The target is the Twin-arginine translocation pathway signal protein from Roseomonas, possibly a single domain of it.

Target sequence: MAATLFTAEASWAAEARNLRPRTLVVLAKLARDIYPHDRIPDRLYASAVLSYDDKAGKDAALRTLLEEGVDRLDADSRIRYGGNDYLSLNWERDRLPLLYGIERTPFFQKVRADLVVAFYNQQDVWTKLGYEGSSAEYGGYINRGFNDIDWLPSA

Starting minibinder: MRRRKERPYGLTDEELEKVFENIKDQVKIRKKESGDPIDEEEIEEEARRIVRIVKRELEEYSR

A model of the two together, with the target as the first chain:
Amino acid sequence: MAATLFTAEASWAAEARNLRPRTLVVLAKLARDIYPHDRIPDRLYASAVLSYDDKAGKDAALRTLLEEGVDRLDADSRIRYGGNDYLSLNWERDRLPLLYGIERTPFFQKVRADLVVAFYNQQDVWTKLGYEGSSAEYGGYINRGFNDIDWLPSA
Amino acid sequence: MRRRKERPYGLTDEELEKVFENIKDQVKIRKKESGDPIDEEEIEEEARRIVRIVKRELEEYSR
């Protein structure tokens, strides 16, 4: 079943006041395509982009960047895939070439950089990625599922 | 099965610092809301563990 928050449940975006609701849905789908995690539900990607609506109301340059970027992404999709827009592409494999085409644009770089904070700053995301130290369960064997390899000292 | 993501979008050092600082803030907020003690070293240790998980997930998709 292909129903997701990015198609059937656009109601979460319908309350948008400054961006088109479709723009928020595209941004949420794009967020998943930039940092895909199969076990993380769509609603956490939607949550990561939801604040863009309020921000776009206070920053016209941001609003223009997001709306034009989504329009460009859809236009590229229609050119490549016989008139089918970005959200209509059911396969990640089909969507990835579109990301390659825009990855150097200010639009893509802005969205990617914002996702670093907005998406990974959610406690529900930490849990889905395997963080076992919730407040009530801080003790225990926190290294069993995730090795404590030190990524920083590349030494 | 040789499937790999074709295009990992890794984090720069500056981005990792932002993630770390924001996760510390979220850990602190959670501790305040639960009434747990605020201990700076403990907060940093927890944030570091969470950042490790994030880095590992992102590198699993990297080349």
């Amino acid at each position: 079943m292909a129903a997701t928050l990015f198609t059937a449940e656009a109601s979460w975006a319908a309350e948008a006041r400054n961006l088109r609701p479709r723009t928020l849905v595209v941004l949420a789908k794009l967020a998943r395509d930039i940092y895909p995690h199969d076990r993380i539900p769509d609603r956490l990607y939607a949550s990561a982009v939801l604040s863009y609506d309020d921000k776009a109301g206070k920053d016209a340059a941001l609003r223009t960047l997001l709306e034009e970027g989504v329009d460009r992404l859809d236009a590229d999709s229609r050119i490549r895939y016989g008139g089918n827009d970005y959200l209509s592409l059911n396969w990640e494999r089909d969507r990835l070439p579109l990301l390659y085409g825009i990855e150097r644009t200010p639009f893509f770089q802005k969205v990617r950089a914002d996702l670093v904070v907005a998406f990974y700053n959610q406690q529900d995301v930490w849990t889905k990625l395997g963080y076992e130290g919730s407040s009530a369960e801080y003790g225990g064997y926190i290294n069993r599922g995730f090795n404590d390899i030190d990524w920083l000292p590349s030494a | 099965m040789r499937r790999r993501k074709e295009r990992p979008y890794g984090l720069t050092d500056e981005e990792l610092e932002k993630v770390f600082e924001n996760i510390k803030d979220q850990v602190k907020i959670r501790k305040k809301e639960s009434g747990d003690p605020i201990d700076e070293e403990e907060i940093e240790e927890e944030a570091r563990r969470i950042v490790r998980i994030v880095k590992r997930e992102l590198e699993e998709y990297s080349r």

All structures and binding outcomes described here were computed, not measured.

The first mutant was I53L, in the binder's second helix, where isoleucine lay against target L129 and Y131. Predicted binding was essentially unchanged. Leucine kept both contacts and added target G130 as the binder shifted, suggesting that either aliphatic shape fitted. The starting design remained the baseline.

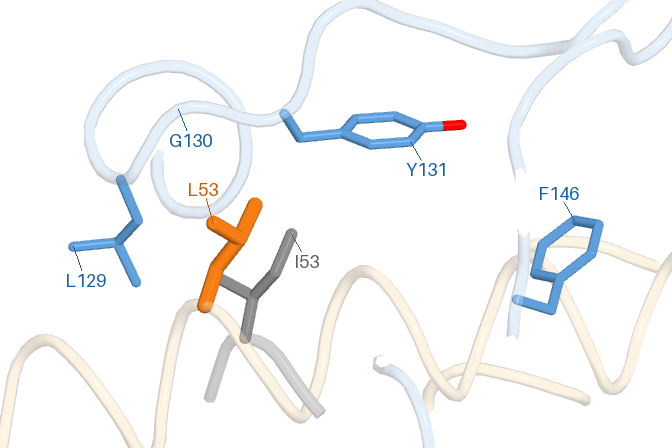
I53L beside target L129, G130 and Y131, with the old side chain gray, the new one orange and target residues blue. Here and below, any dashes link polar atoms that lie close in one sampled model; a bond that most other predictions lack is treated as absent in the text.

G10Q/K55L changed a loop glycine that grazed target Y35 and R112, and a second-helix lysine resting on target W151. This mutant underperformed in silico. Q10 only brushed R112, L55 scarcely reached W151, and binder Y9 lost its backbone hydrogen bond to Y35. Replacing the flexible glycine may have strained the loop, though the substitutions were not tested separately.

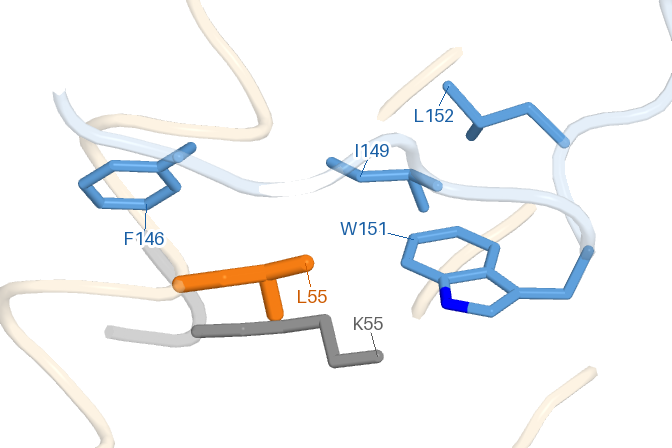
K55L near target F146, I149, W151 and L152.

In Y9R/R49K, the loop tyrosine had contacted target I34, Y35, E103, F108 and R112, while the second-helix arginine had skimmed Y131. Predicted binding improved, making this the baseline. The binder repositioned, with R9 forming a salt bridge to target E92, hydrogen bonding to the D33 backbone and lying along I34 and L96. Binder P8 gained target L99 and Y100. K49 remained peripheral, so R9 was the likelier contributor, its long chain crossing nonpolar surface to reach an acid.

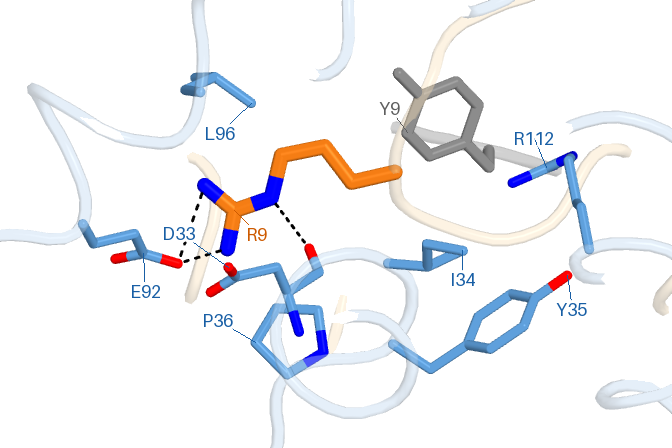
Y9R among target D33, I34, E92 and L96.

P8M/E15D/E57M/Y61F altered four interface residues. Binder P8 had nestled among target L99, Y100, E103 and F108; first-helix E15 had paired with target R112; and second-helix E57 and Y61 had made polar contacts with target H37/R39 and E92, respectively. Predicted binding fell sharply, and no reliable complex emerged. Weakening several polar links together was a plausible cause, but no single substitution could be blamed.

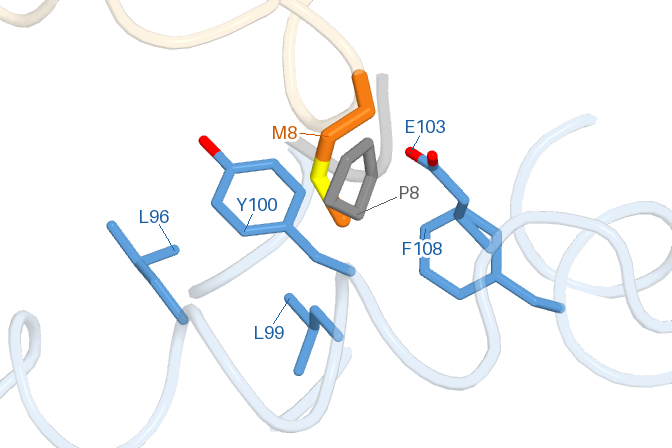
P8M beside target L99, Y100, E103 and F108.

E15T changed only the glutamate that formed a salt bridge with target R112 and leaned on V116. It was expected to hurt badly, as the binder could no longer be placed with confidence. Threonine is short, neutral and less suited to helices, suggesting that this position needed glutamate's reach and charge. Inadequate reach could also have applied to the earlier aspartate.

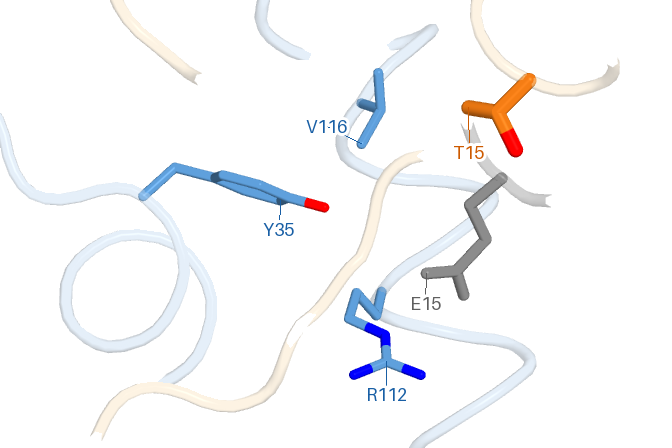
E15T near target Y35, R112 and V116.

P8S replaced the loop proline that sat against target L99, Y100, E103 and F108 and hydrogen bonded through its backbone to R112. Predicted binding was reduced. Serine retained Y100 and the R112 bond and added hydrogen bonds to E103, but lost L99 and F108, while binder R9 left target I34. Extra polar bonds apparently could not replace the rigid ring's nonpolar fit.

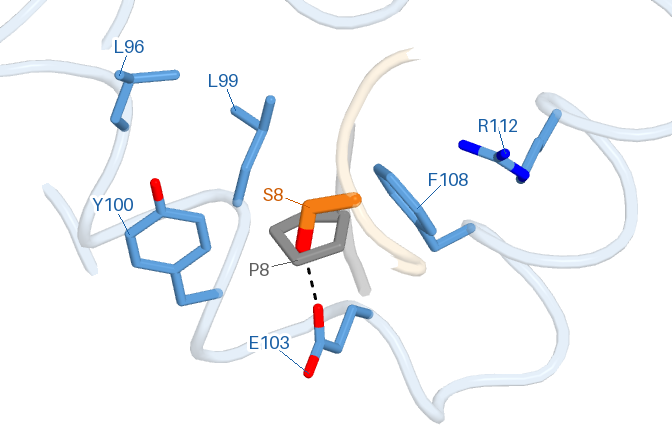
P8S among target L99, Y100, E103, F108 and R112.

R7Q/P8F/V54T/E57F changed that same proline, its neighbor that grazed target E103 and R112, a second-helix valine against target Y120, and the glutamate engaging H37 and R39. The mutant underperformed severely in silico, yielding no dependable binding mode. Phenylalanine may have crowded the proline's site, and at position 57 it could not pair with R39, but the individual effects were unresolved.

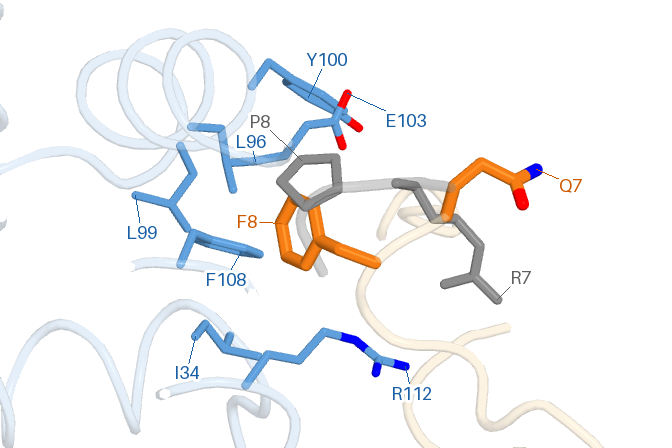
P8F and R7Q near target L99, Y100, E103, F108 and R112.

R9Q/Y61F substituted both binder residues that bonded to target E92, the tyrosine also touching P36 and D38. Predicted binding dropped steeply. Q9 made no lasting contact, and F61 lay against P36 and H37. Binder R7 took over E92 in a rearranged complex, while P8 and G10 lost backbone hydrogen bonds to target R112 and I34. The loop seemed to have slipped from its seat.

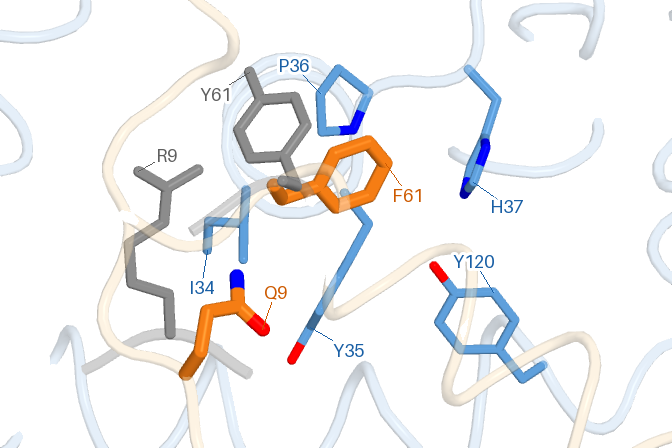
R9Q and Y61F near target I34, Y35, P36 and H37, with the old binder laid onto the new pose.

Before V19S/E46R/I50E/Y61M, first-helix V19 touched target Y120, second-helix E46 hydrogen bonded to Y131, I50 contacted W126 and Y131, and Y61 engaged P36, D38 and E92. Together these substitutions were expected to hurt greatly, and the model found no trustworthy arrangement. Putting polar or charged groups against aromatic surface may have contributed, as may losing the tyrosine hydroxyl.

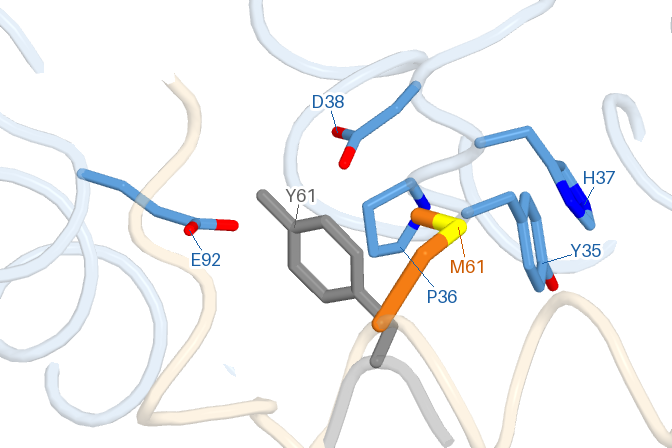
Y61M near target P36, D38 and E92, with the mutant laid onto the earlier design's pose.

L58F/Y61K changed the end of the second helix, where leucine covered target Y35, P36 and H37 and tyrosine reached P36, D38 and E92. Predicted binding was much reduced. F58 kept leucine's partners, and K61 formed salt bridges with both acids, yet the binder moved and its E46 and I50 no longer rested on target Y131. Attractive local pairings may have come at the expense of the helix's overall fit.

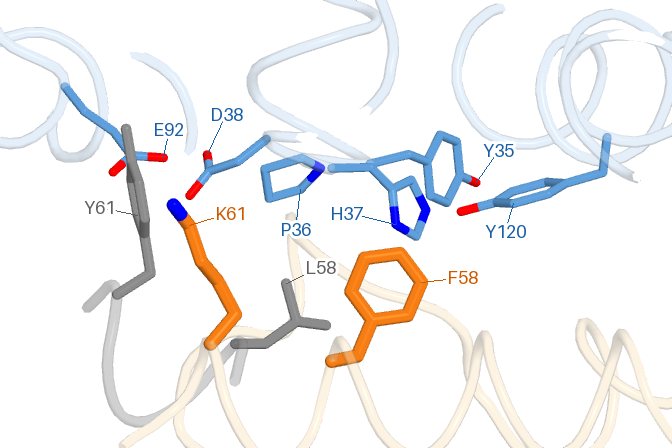
L58F and Y61K beside target Y35, P36, H37, D38 and E92.

E6K/R9Q combined changes to a loop glutamate that just reached target E103 and the arginine paired with E92. In silico, it fell far short of the baseline. K6 gained target Y100, but Q9 only grazed R112. Again binder R7 moved to E92, and P8 lost L99 and its R112 hydrogen bond. This repetition in both R9Q mutants suggested that R9 held the loop in register.

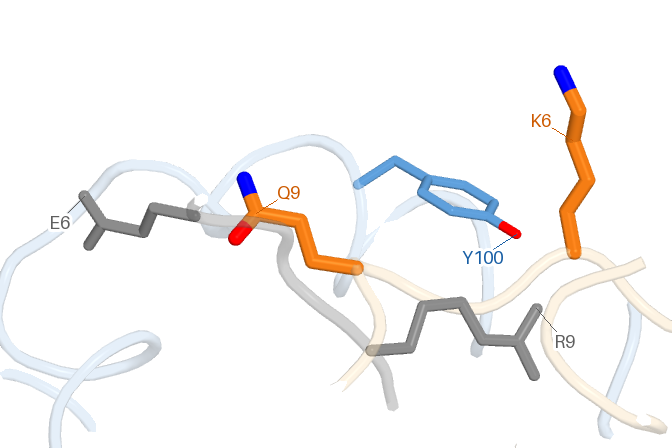
R9Q and E6K with target Y100, the old binder laid onto the new pose.

E15Y/I23M replaced the first-helix partners of target R112 and V116 (E15) and of W126 (I23). A large loss of binding was predicted, with no credible docking. Removing the salt bridge could have sufficed, given E15T, so little could be concluded about methionine.

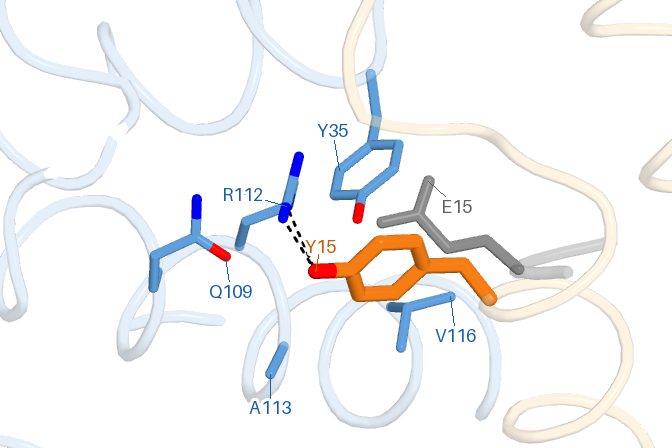
E15Y near target Y35, R112 and V116.

I23F changed just the isoleucine touching target W126. It outperformed the baseline in silico and replaced it. Phenylalanine spanned both W126 and Y131, while binder I50 traded W126 for L129. The broader ring probably filled this aromatic patch more completely.

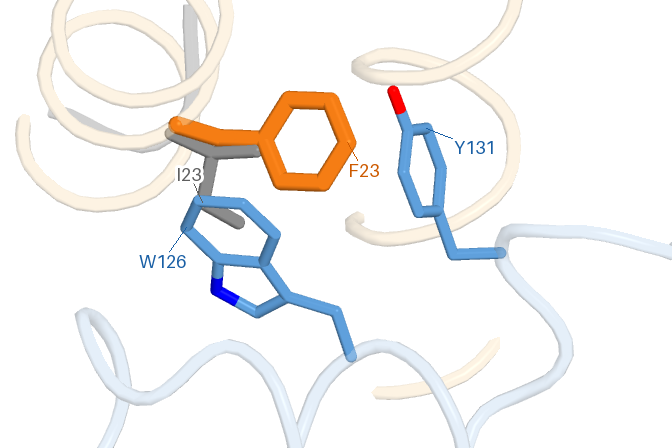
I23F beside target W126 and Y131, with the old binder laid onto the new pose.

F23I/E57Y reverted that phenylalanine and replaced the glutamate that hydrogen bonded to target H37 and formed a salt bridge with R39. Predicted binding deteriorated greatly, leaving no well-defined complex. Because the previous baseline had docked with I23, this implicated E57Y. Like methionine and phenylalanine before it, tyrosine lacked the negative charge that R39 presumably favored.

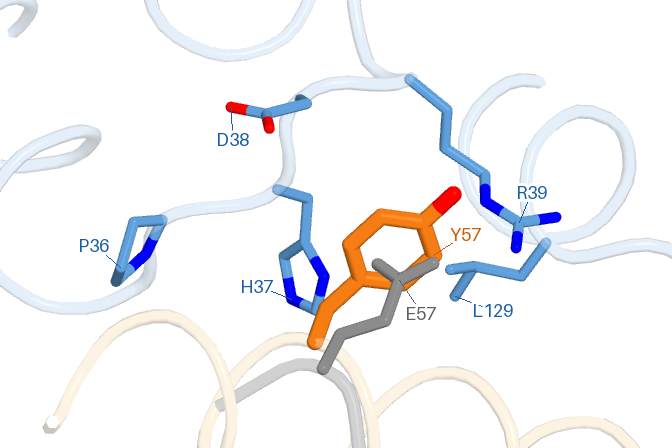
E57Y near target H37, D38 and R39, with the mutant laid onto the earlier design's pose.

In E6N/E17R/K31R/I50L, binder E6 had paired with target R104, first-helix E17 had no persistent partner, K31 had skimmed target Y131, and I50 had touched L129 and Y131. The combination was expected to help and became the baseline. R31 hydrogen bonded to Y131, contacted S134 and formed a salt bridge with E137, while L50 settled against W126 and L129. N6 merely brushed E103, and R17 stayed free. Arginine's greater reach at position 31 offered a plausible explanation, although no mutant isolated it.

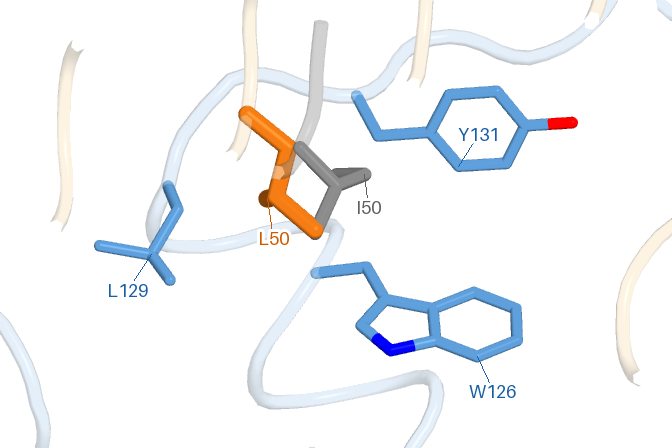
I50L beside target W126, L129 and Y131.

N6H/F23W/R30Y/R31Y altered the asparagine near target E103, the phenylalanine on W126 and Y131, and two first-helix arginines bonded to target Q123 (R30) and to Y131 and E137 (R31). Predicted binding was markedly reduced. In the displaced complex, H6 touched target R104, W23 met W126 and F146, Y30 lay on I149, and Y31 hardly reached R144. Added bulk and lost polar anchors probably moved the helix, though their shares were unclear.

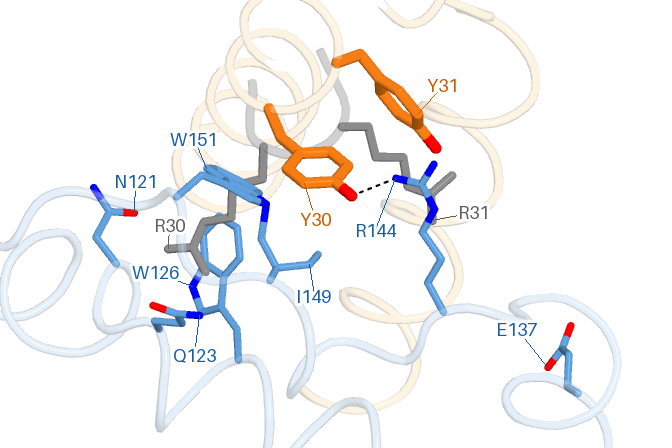
R30Y and R31Y with target Q123, W126, E137, R144 and I149.

The best design overall carried E6N/Y9R/E17R/I23F/K31R/R49K/I50L. It far outperformed the starting design in silico, with a confidently modelled interface.

Final sequence: MRRRKNRPRGLTDEELRKVFENFKDQVKIRRKESGDPIDEEEIEEEARKLVRIVKRELEEYSR

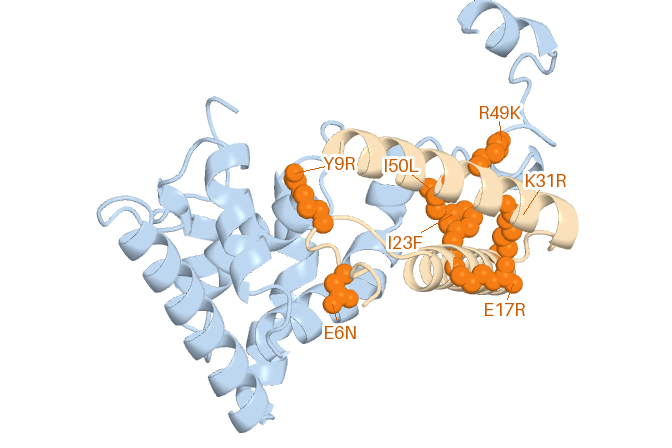
The final complex, with the target pale blue, the binder pale orange and side chains differing from the start as orange spheres.

The predictions favored a binder loop with proline at position 8 against target L99, Y100 and F108, arginine at 9 reaching E92, and glycine at 10 bonding to the I34 backbone. They also favored glutamates at binder positions 15 and 57, facing target R112 and R39. The target's W126, L129 and Y131 patch suited phenylalanine at 23 and accommodated leucine at 50, flanked by arginines at 30 and 31 that engaged target Q123 and E137. Binder V19 and V54 covered target Y120, while L58 and Y61 met the Y35 to D38 loop.

The clearest changes to avoid were serine at position 8 and uncharged replacements at 15 or 57. Every mutant that replaced R9 or Y61 also fared much worse computationally, although always alongside other substitutions. New hydrogen bonds or salt bridges were not enough when existing nonpolar contacts were lost.